# Reading the interface between a minibinder and a putative pre-16S rRNA nuclease

Target, the putative pre-16S rRNA nuclease of Desulforudis audaxviator: MRLMGLDIGDRRIGVALTDENGVAAYPLEVLERTSPEKDLRRITEIIDQYGVERVVAGLPKTLSGQIGPQGDKVLSFLDKLRVRSTVPVITWDERLTTAEVEKLLVSADLGRRRRRKVVDKLAATLILNSYLNSRKSGRNT

Starting binder, 90 residues long: MDEKTKEFIKYVASEEFKKAIKEGKEKAEEAIEKAAEILSKVKGPKIEEKLLAIFLYFIAEYESEELSEEEKEELFAKAIFKVRLKLANQ

The two are predicted to dock like this:
Amino acid sequence: MRLMGLDIGDRRIGVALTDENGVAAYPLEVLERTSPEKDLRRITEIIDQYGVERVVAGLPKTLSGQIGPQGDKVLSFLDKLRVRSTVPVITWDERLTTAEVEKLLVSADLGRRRRRKVVDKLAATLILNSYLNSRKSGRNT
Amino acid sequence: MDEKTKEFIKYVASEEFKKAIKEGKEKAEEAIEKAAEILSKVKGPKIEEKLLAIFLYFIAEYESEELSEEEKEELFAKAIFKVRLKLANQ
């Protein structure tokens, strides 16, 4: 089962895929957002091209665990995606994942601009890998 | 952060790794194996997936445009396999 990870931001959408067995995620591309219609078209094109069977989208939450304005924007976008595609779309908590990656990059002395580029490209991959790791037994064959 | 984690990130971010990945499939595979050897020495719970994500990022950034899409997917698959194999023994 190939899965897609999404990191939906205001200006960019990060896209990640798994291998065809759903074992591990890798980054595919970062979409520069233009319009909801063009954004959704590109995502559905990737779903069709790679035979994606499930979408996992990061859902930003506040430290208290509530969905704030950014999370509301993500949910609105996902509702539009669900209209265009029958592939299941689920949300996944992303509160601390990118902070941990940035900490590792700071420890390795990468400059701020390079760290930002890395984090932006990896966010969807981290979301998808976090989802896969939570599924301890992997009984979805 | 331990010294092997720093060594791994510095290597995959280096010009040496970039040059090897860009040179072609055989050199890219050799560099991936070298990076996986460094990663196998990293100790610490639950950072392996983050290091895998960093690894794949730099492979994707540096990969040769002369590779077909299938060859690029095979390169990613090899990297995932090598990392998973080495980390499974922790």
């Amino acid at each position: 089962m190939r899965l897609m990870g999404l990191d939906i931001g205001d200006r960019r959408i990060g896209v990640a895929l798994t291998d065809e067995n759903g074992v591990a995620a890798y980054p595919l591309e970062v979409l520069e957002r233009t319009s909801p219609e063009k954004d959704l078209r590109r995502i559905t094109e990737i779903i069709d091209q790679y035979g994606v069977e499930r979408v996992v989208a990061g859902l930003p939450k506040t430290l208290s665990g509530q969905i704030g304005p950014q999370g509301d924007k993500v949910l609105s976008f996902l509702d539009k995606l669900r209209v265009r595609s029958t592939v299941p779309v689920i949300t996944w908590d992303e509160r601390l994942t990118t902070a941990e990656v940035e900490k590792l990059l700071v420890s390795a002395d990468l400059g701020r601009r390079r760290r930002r580029k890395v984090v932006d490209k990896l966010a969807a991959t981290l979301i998808l890998n976090s989802y896969l790791n939570s599924r301890k037994s992997g009984r979805n064959t | 952060m331990d010294e092997k984690t720093k060594e791994f990130i510095k290597y995959v971010a280096s010009e040496e790794f970039k040059k090897a990945i860009k040179e072609g499939k055989e050199k890219a595979e050799e560099a991936i194996e070298k990076a996986a050897e460094i990663l196998s020495k990293v100790k610490g719970p639950k950072i392996e997936e983050k290091l895998l994500a960093i690894f794949l990022y730099f492979i994707a950034e540096y990969e040769s445009e002369e590779l077909s899409e299938e060859e690029k997917e095979e390169l990613f698959a090899k990297a995932i396999f090598k990392v998973r194999l080495k980390l499974a023994n922790q």

Much of the site is helical. It offers the target's nonpolar V101, L104, L105, V118 and L122 alongside its positively charged R114, K117 and K121. The binder meets this surface with helices 1 and 4, while its L56 (helix 4) and F76 (helix 5) rest against Y26 on a target strand.

Every structure and binding verdict here is computed, not measured. Each step makes one or two swaps in the reference, meaning the best binder so far, and is judged against it.

## Around the target's L104 and K121

Step 1 pairs I9M with E49G, and the predicted binding call is a loss. In the reference, I9 on helix 1 sits against target L104 and A108, while E49 on helix 4 only grazes target N129 and N133. The variant cannot be placed confidently, so its contacts are unknown. A flexible methionine may fit less snugly, or glycine may destabilize the helix.

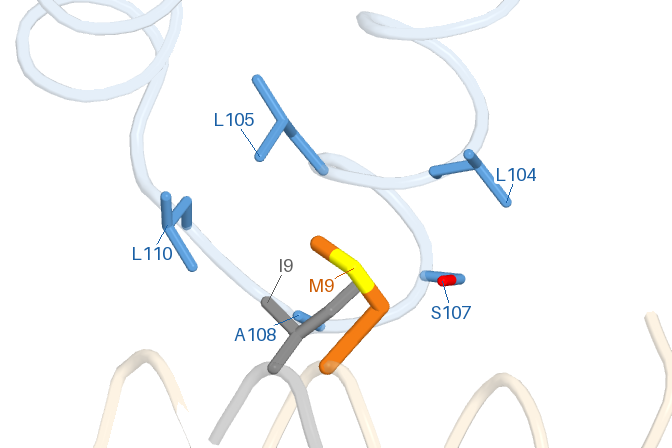
The I9M swap near target L104 and A108, with the old side chain in gray, the new one in orange and target residues in blue. Each close-up shows one of several predicted models, with close polar atoms joined by dashes; the text counts only contacts that most of the models share.

With A60S and E69P in step 2, the binder is predicted to rank above the reference. On helix 4, A60 hardly reaches target K121, whereas the hydroxyl of S60 forms a hydrogen bond with it. On helix 5, E69 has no lasting contact, but P69 rests against target Y50. Either new contact could help. Both swaps are carried forward.

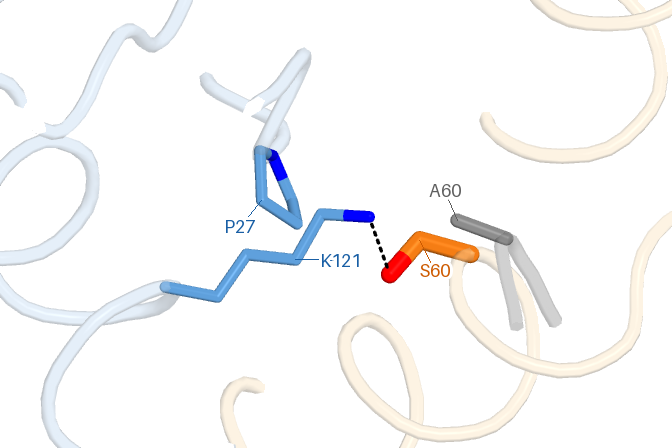
The A60S swap, with target P27 and K121.

In step 3, grafting Y57V and E73I onto the reference greatly loosens its predicted grip. Y57 on helix 4 lies against target K117, V118, K121 and L122. E73 on helix 5 forms a salt bridge with target R2 and touches target Y26. No reliable pose emerges for the variant, which may miss the broad ring, the negative charge or both.

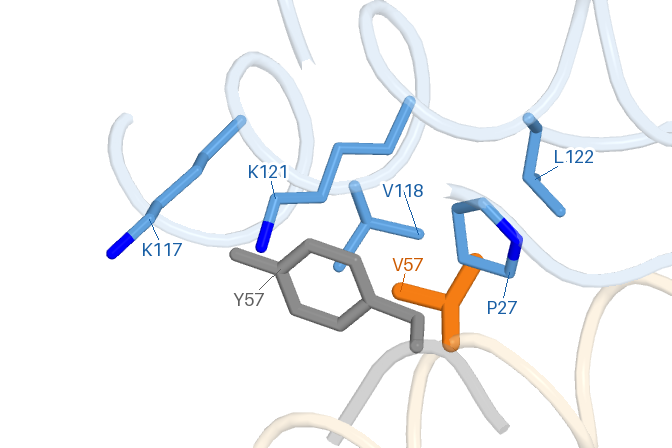
The Y57V swap among target K117, V118, K121 and L122.

Step 4 combines Y57V with F76W, and the computed call is a loss. V57 touches target P27, V118, K121 and L122 but does not reach K117, and binder I54 loses target L104. W76 meets target Y26 just as F76 does. Valine probably fills the space less well than tyrosine, although it is not tested alone.

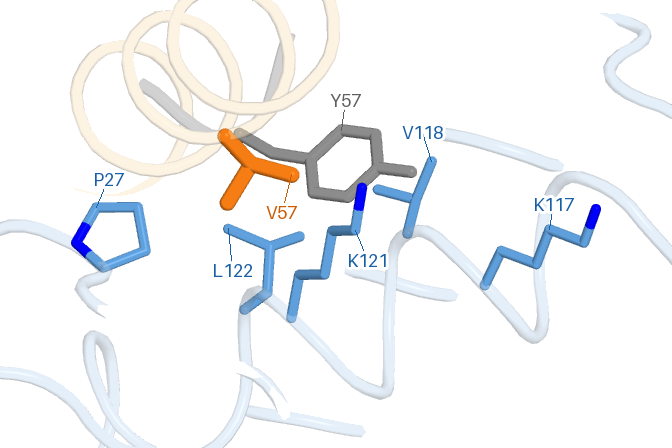
The Y57V swap, with target P27, K117, V118, K121 and L122.

## The rim from target L104 to R114

With K10I and Y62W in step 5, the binder is expected to rank far below the reference. K10 on helix 1 leans on target A108, and Y62 on helix 4 hydrogen-bonds to target R114. The variant's placement is uncertain. Tryptophan lacks tyrosine's hydroxyl, and isoleucine removes a positive charge near target D109, so either could cost a polar interaction.

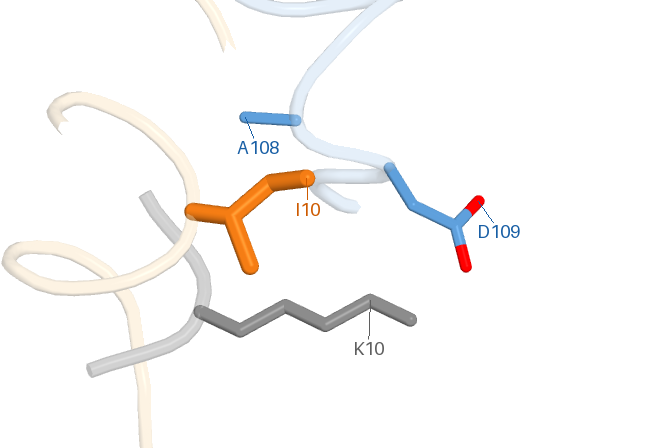
The K10I swap beside target A108 and D109.

In step 6, grafting L51I onto the reference loosens its modelled grip. L51 on helix 4 brushes target L104, while I51 makes no stable contact. Binder F58 also loses target V118, although binder E73 gains a hydrogen bond to the backbone of target E20. Isoleucine branches closer to the backbone than leucine, which may disturb packing along the helix.

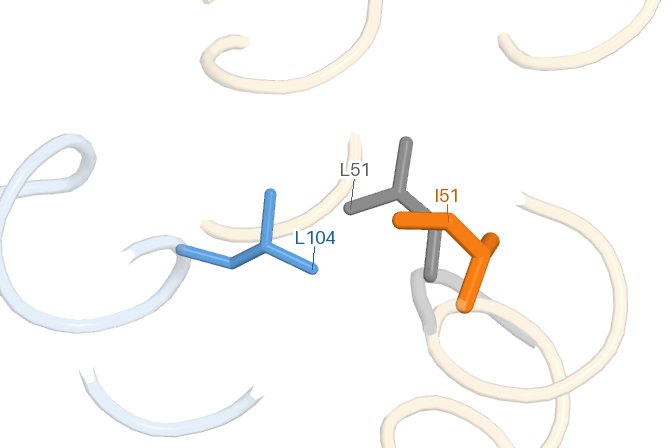
The L51I swap, with target L104.

The predicted call for K6E, in step 7, is a loss. K6 on helix 1 lies against target S107. E6 touches target A108 instead and brings its negative charge close to target D109. Repulsion between the two carboxylates is a plausible cause.

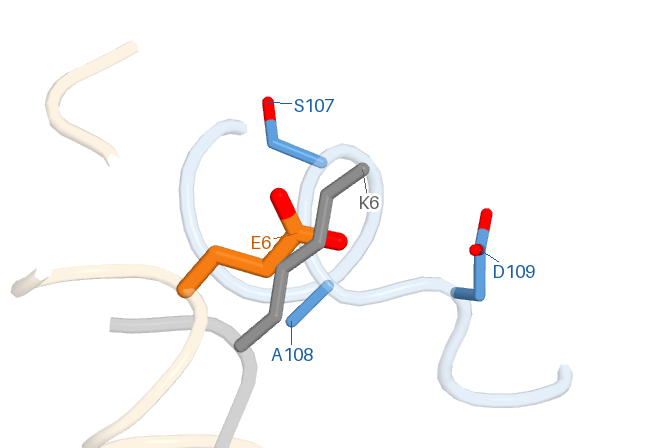
The K6E swap near target S107, A108 and D109.

With I47T and E63Q in step 8, the binder is predicted to rank above the reference. I47 on helix 4 touches target L104, but the smaller, more polar T47 has no persistent contact in this model. Binder position 63, in a loop, has none before or after. The contacts do not explain the gain. Both swaps join the reference.

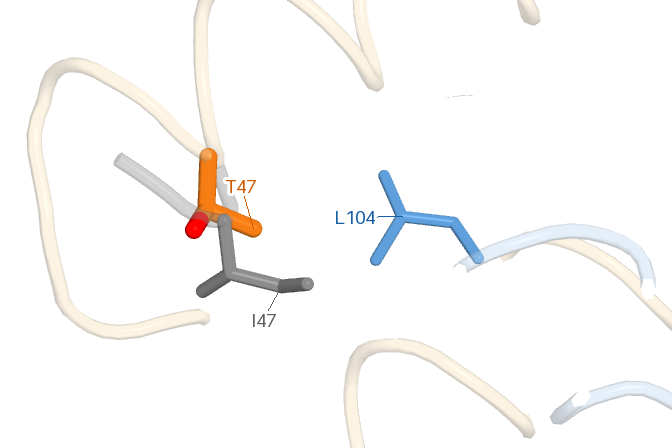
The I47T swap, with target L104.

## Along the binder's helix 4

In step 9, adding E49K and L51R to the reference sharply weakens its predicted grip. Here E49 touches target N129 and hydrogen-bonds to target N133, while K49 merely skims target L126, S130 and N133. R51, like L51, only brushes target L104, and binder K50 loses its contact with that residue. Placing positive charges on both sides of K50 may unsettle this turn of the helix.

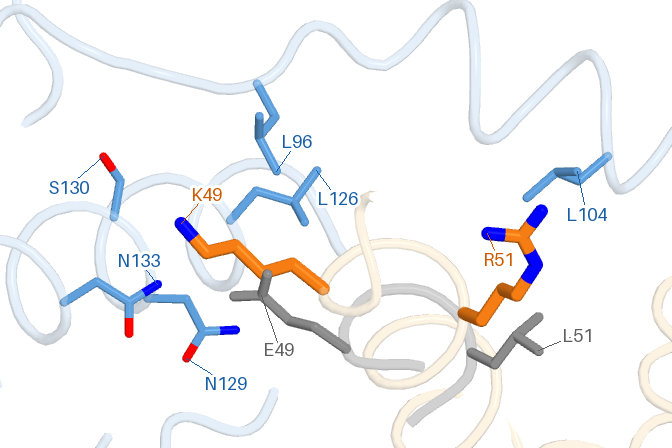
The E49K and L51R swaps, with target L104, L126, N129, S130 and N133.

Step 10 brings A13R and L56F, and the computed call is a large loss. A13 on helix 1 hydrogen-bonds through its backbone to target R114, and L56 rests on target Y26. The variant has no trustworthy pose. Arginine might repel R114, or the rigid phenyl ring might crowd the target strand.

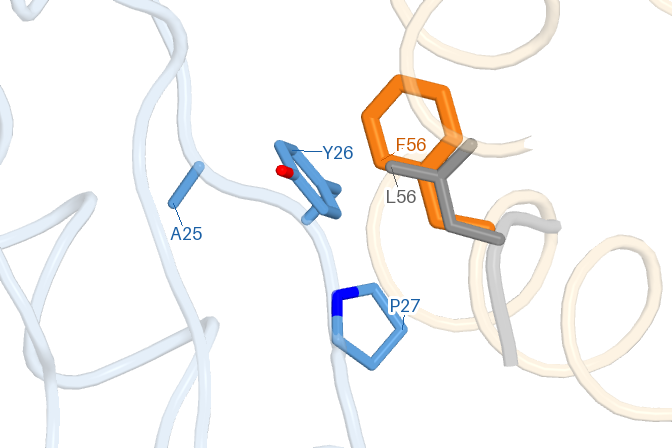
The L56F swap beside target A25, Y26 and P27.

With A53F in step 11, the binder is expected to rank above the reference. A53 reaches only target L122, whereas F53 spreads across target L122, T125, L126 and N129. Binder L56 also picks up target P27. The ring seems to fill space that alanine leaves empty, outweighing the loss of binder E49's hydrogen bond to target N133 and binder I80's contact with target A24. The swap is kept.

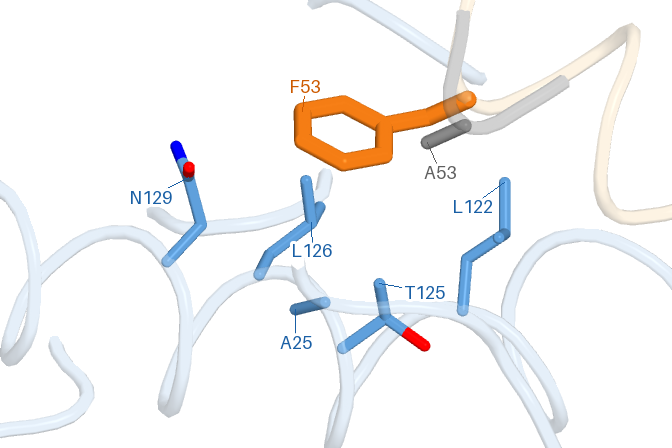
The A53F swap, with target L122, T125, L126 and N129.

## Facing target K117 and K121

In step 12, grafting Y57F onto the reference greatly loosens its modelled grip. F57 keeps tyrosine's contacts with target K117, V118, K121 and L122, and binder E61 even gains a salt bridge to target K117. Only a hydroxyl has been removed, so that group appears to matter, but the contacts do not show why.

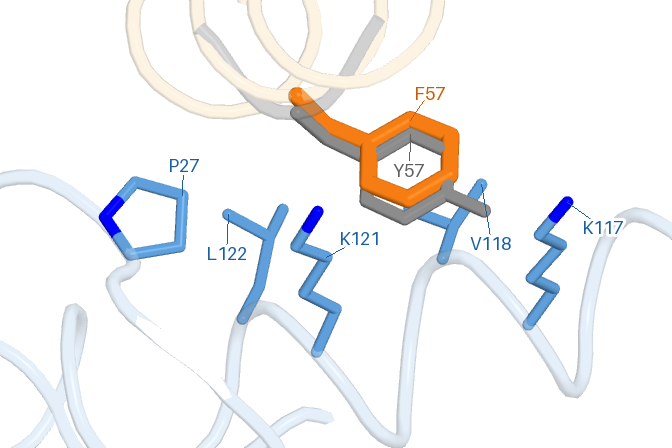
The Y57F swap among target K117, V118, K121 and L122.

The predicted call for S60A, in step 13, is a large loss. The hydrogen bond to target K121 disappears, leaving A60 in glancing contact with target P27. Because this undoes one swap from step 2 on its own, it supports a role for the serine hydroxyl in the current reference. It does not tell us what binder P69 contributes.

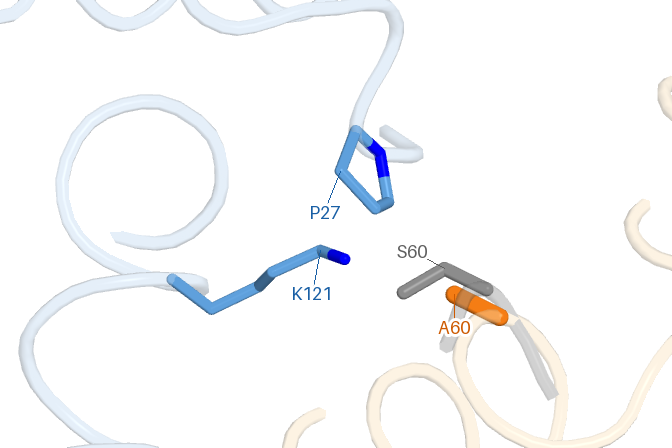
The S60A swap, with target P27 and K121.

With E61D in step 14, the binder is predicted to rank far below the reference. E61 on helix 4 forms a salt bridge with target K121, which D61 scarcely reaches. Binder S60 gains hydrogen bonds to the backbone of target P27 and L28, while binder E73 leaves target Y26 and sits near the like charge of target D19. Aspartate keeps the charge but is one carbon shorter, apparently too short to preserve the arrangement.

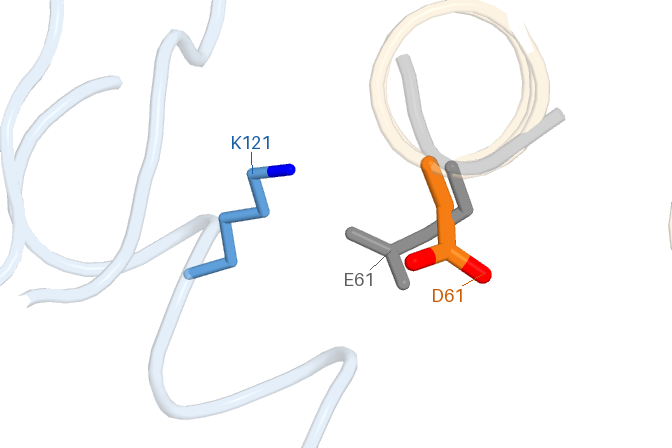
The E61D swap beside target K121.

## The target's Y26 strand and helical face

In step 15, putting Y62D and E73Q into the reference sharply weakens its computed grip. D62 loses tyrosine's hydrogen bond to target R114 and finds no steady partner, despite its complementary charge. E73 bridges to target R2 and touches target D19 and Y26, whereas neutral Q73 only grazes target L28 and Y50. Lost reach, lost charge or both could be responsible.

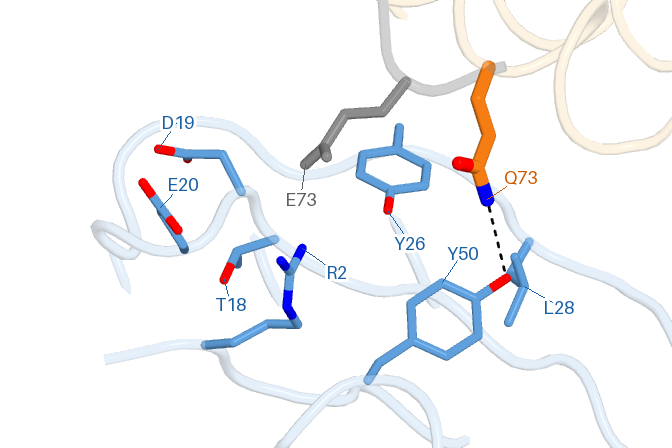
The E73Q swap, with target R2, D19, Y26, L28 and Y50.

Step 16 pairs E49N with F76L, and the predicted call is a large loss. E49 now only skims target N129 and N133, and N49 has no lasting contact. L76 still meets target Y26. An aromatic ring may suit that tyrosine better than leucine does, but asparagine is also a poor helix former, so the cause stays open.

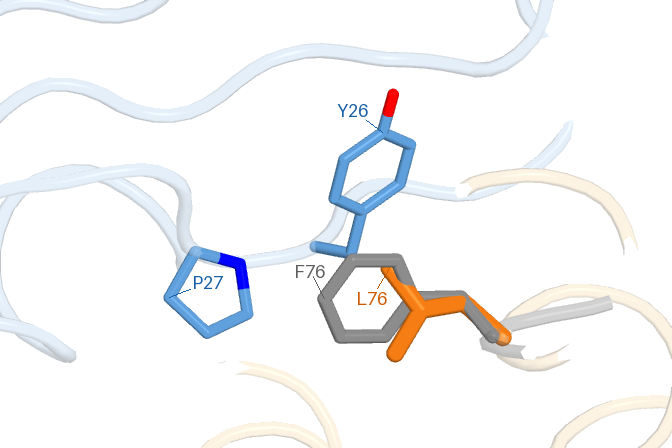
The F76L swap beside target Y26 and P27.

With A13Y and I54L in step 17, the binder is expected to rank far below the reference. Y13 touches target L110 but lacks A13's backbone hydrogen bond to target R114. I54 on helix 4 covers target V101, L104 and L105, of which L54 keeps only L105. Binder M1 and K6 lose target L104 and S107 respectively, though binder I80 regains target A24. The changes in bulk and branching may shift how the helices sit.

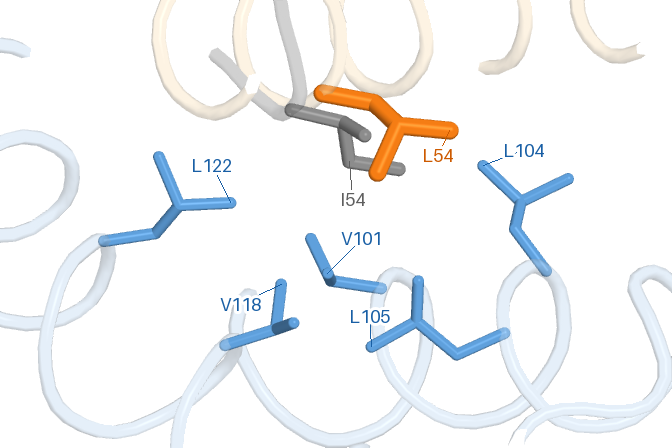
The I54L swap, with target V101, L104 and L105.

In step 18, grafting L56N and F76K onto the reference greatly loosens its predicted grip. L56 covers target Y26 and P27, and F76 also rests on Y26. N56 holds no steady contact, and K76 just brushes P27. Binder S60 and E61 lose their bonds to target K121, and binder I54 loses target L104. New contacts from binder K10 to target A108 and binder E49 to target N133 do not compensate. Polar side chains probably make a poor cover for this largely nonpolar patch.

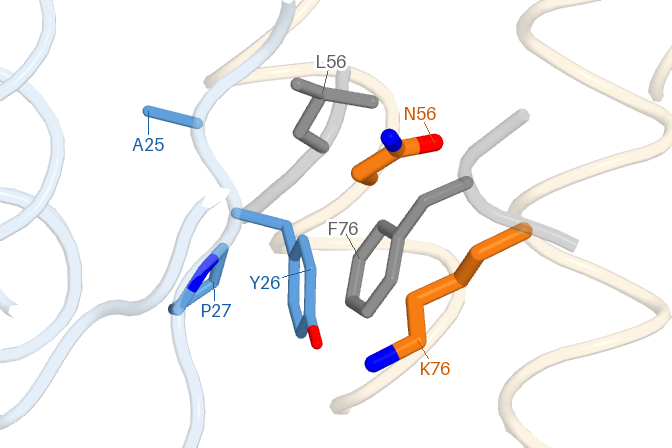
The L56N and F76K swaps, with target A25, Y26 and P27.

## The interface as a whole

The best design is the reference from step 11, which carries I47T, A53F, A60S, E63Q and E69P. It is predicted to bind far better than the start, and its interface is modelled with confidence. In that model, binder T47 does touch target L104.

Final binder: MDEKTKEFIKYVASEEFKKAIKEGKEKAEEAIEKAAEILSKVKGPKTEEKLLFIFLYFISEYQSEELSPEEKEELFAKAIFKVRLKLANQ

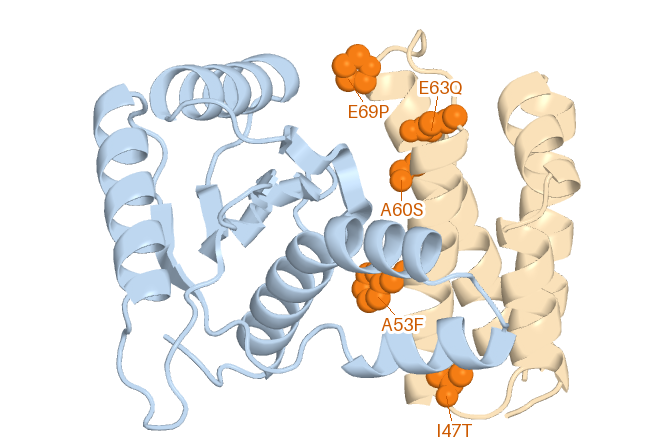
The whole final complex, with the target in pale blue, the binder in pale orange and side chains that differ from the start as orange spheres.

The predictions favor a binder whose helix 4 supplies a closely fitted nonpolar core. That means phenylalanine at 53 against target L122, T125, L126 and N129, isoleucine at 54 against target V101, L104 and L105, and tyrosine at 57, hydroxyl included, against target K117, V118, K121 and L122. Beside that core, they favor giving target K121 both a hydrogen bond from serine at 60 and a salt bridge from glutamate at 61.

Toward the edges, the favored binder covers target Y26 with nonpolar L56 and F76, pairs E73 with target R2 and rests P69 against target Q49 and Y50. It engages target R114 through Y62 and the backbone of A13. These preferences, like that for I54, come from paired swaps and are less certain individually.

The predictions argue against a negative charge at binder position 6 near target D109, a run of positive charges at binder positions 49 to 51, and polar side chains over target Y26. They also discourage treating similar residues as interchangeable: L51I, Y57F and E61D each lower predicted binding on their own, the last two by a wide margin.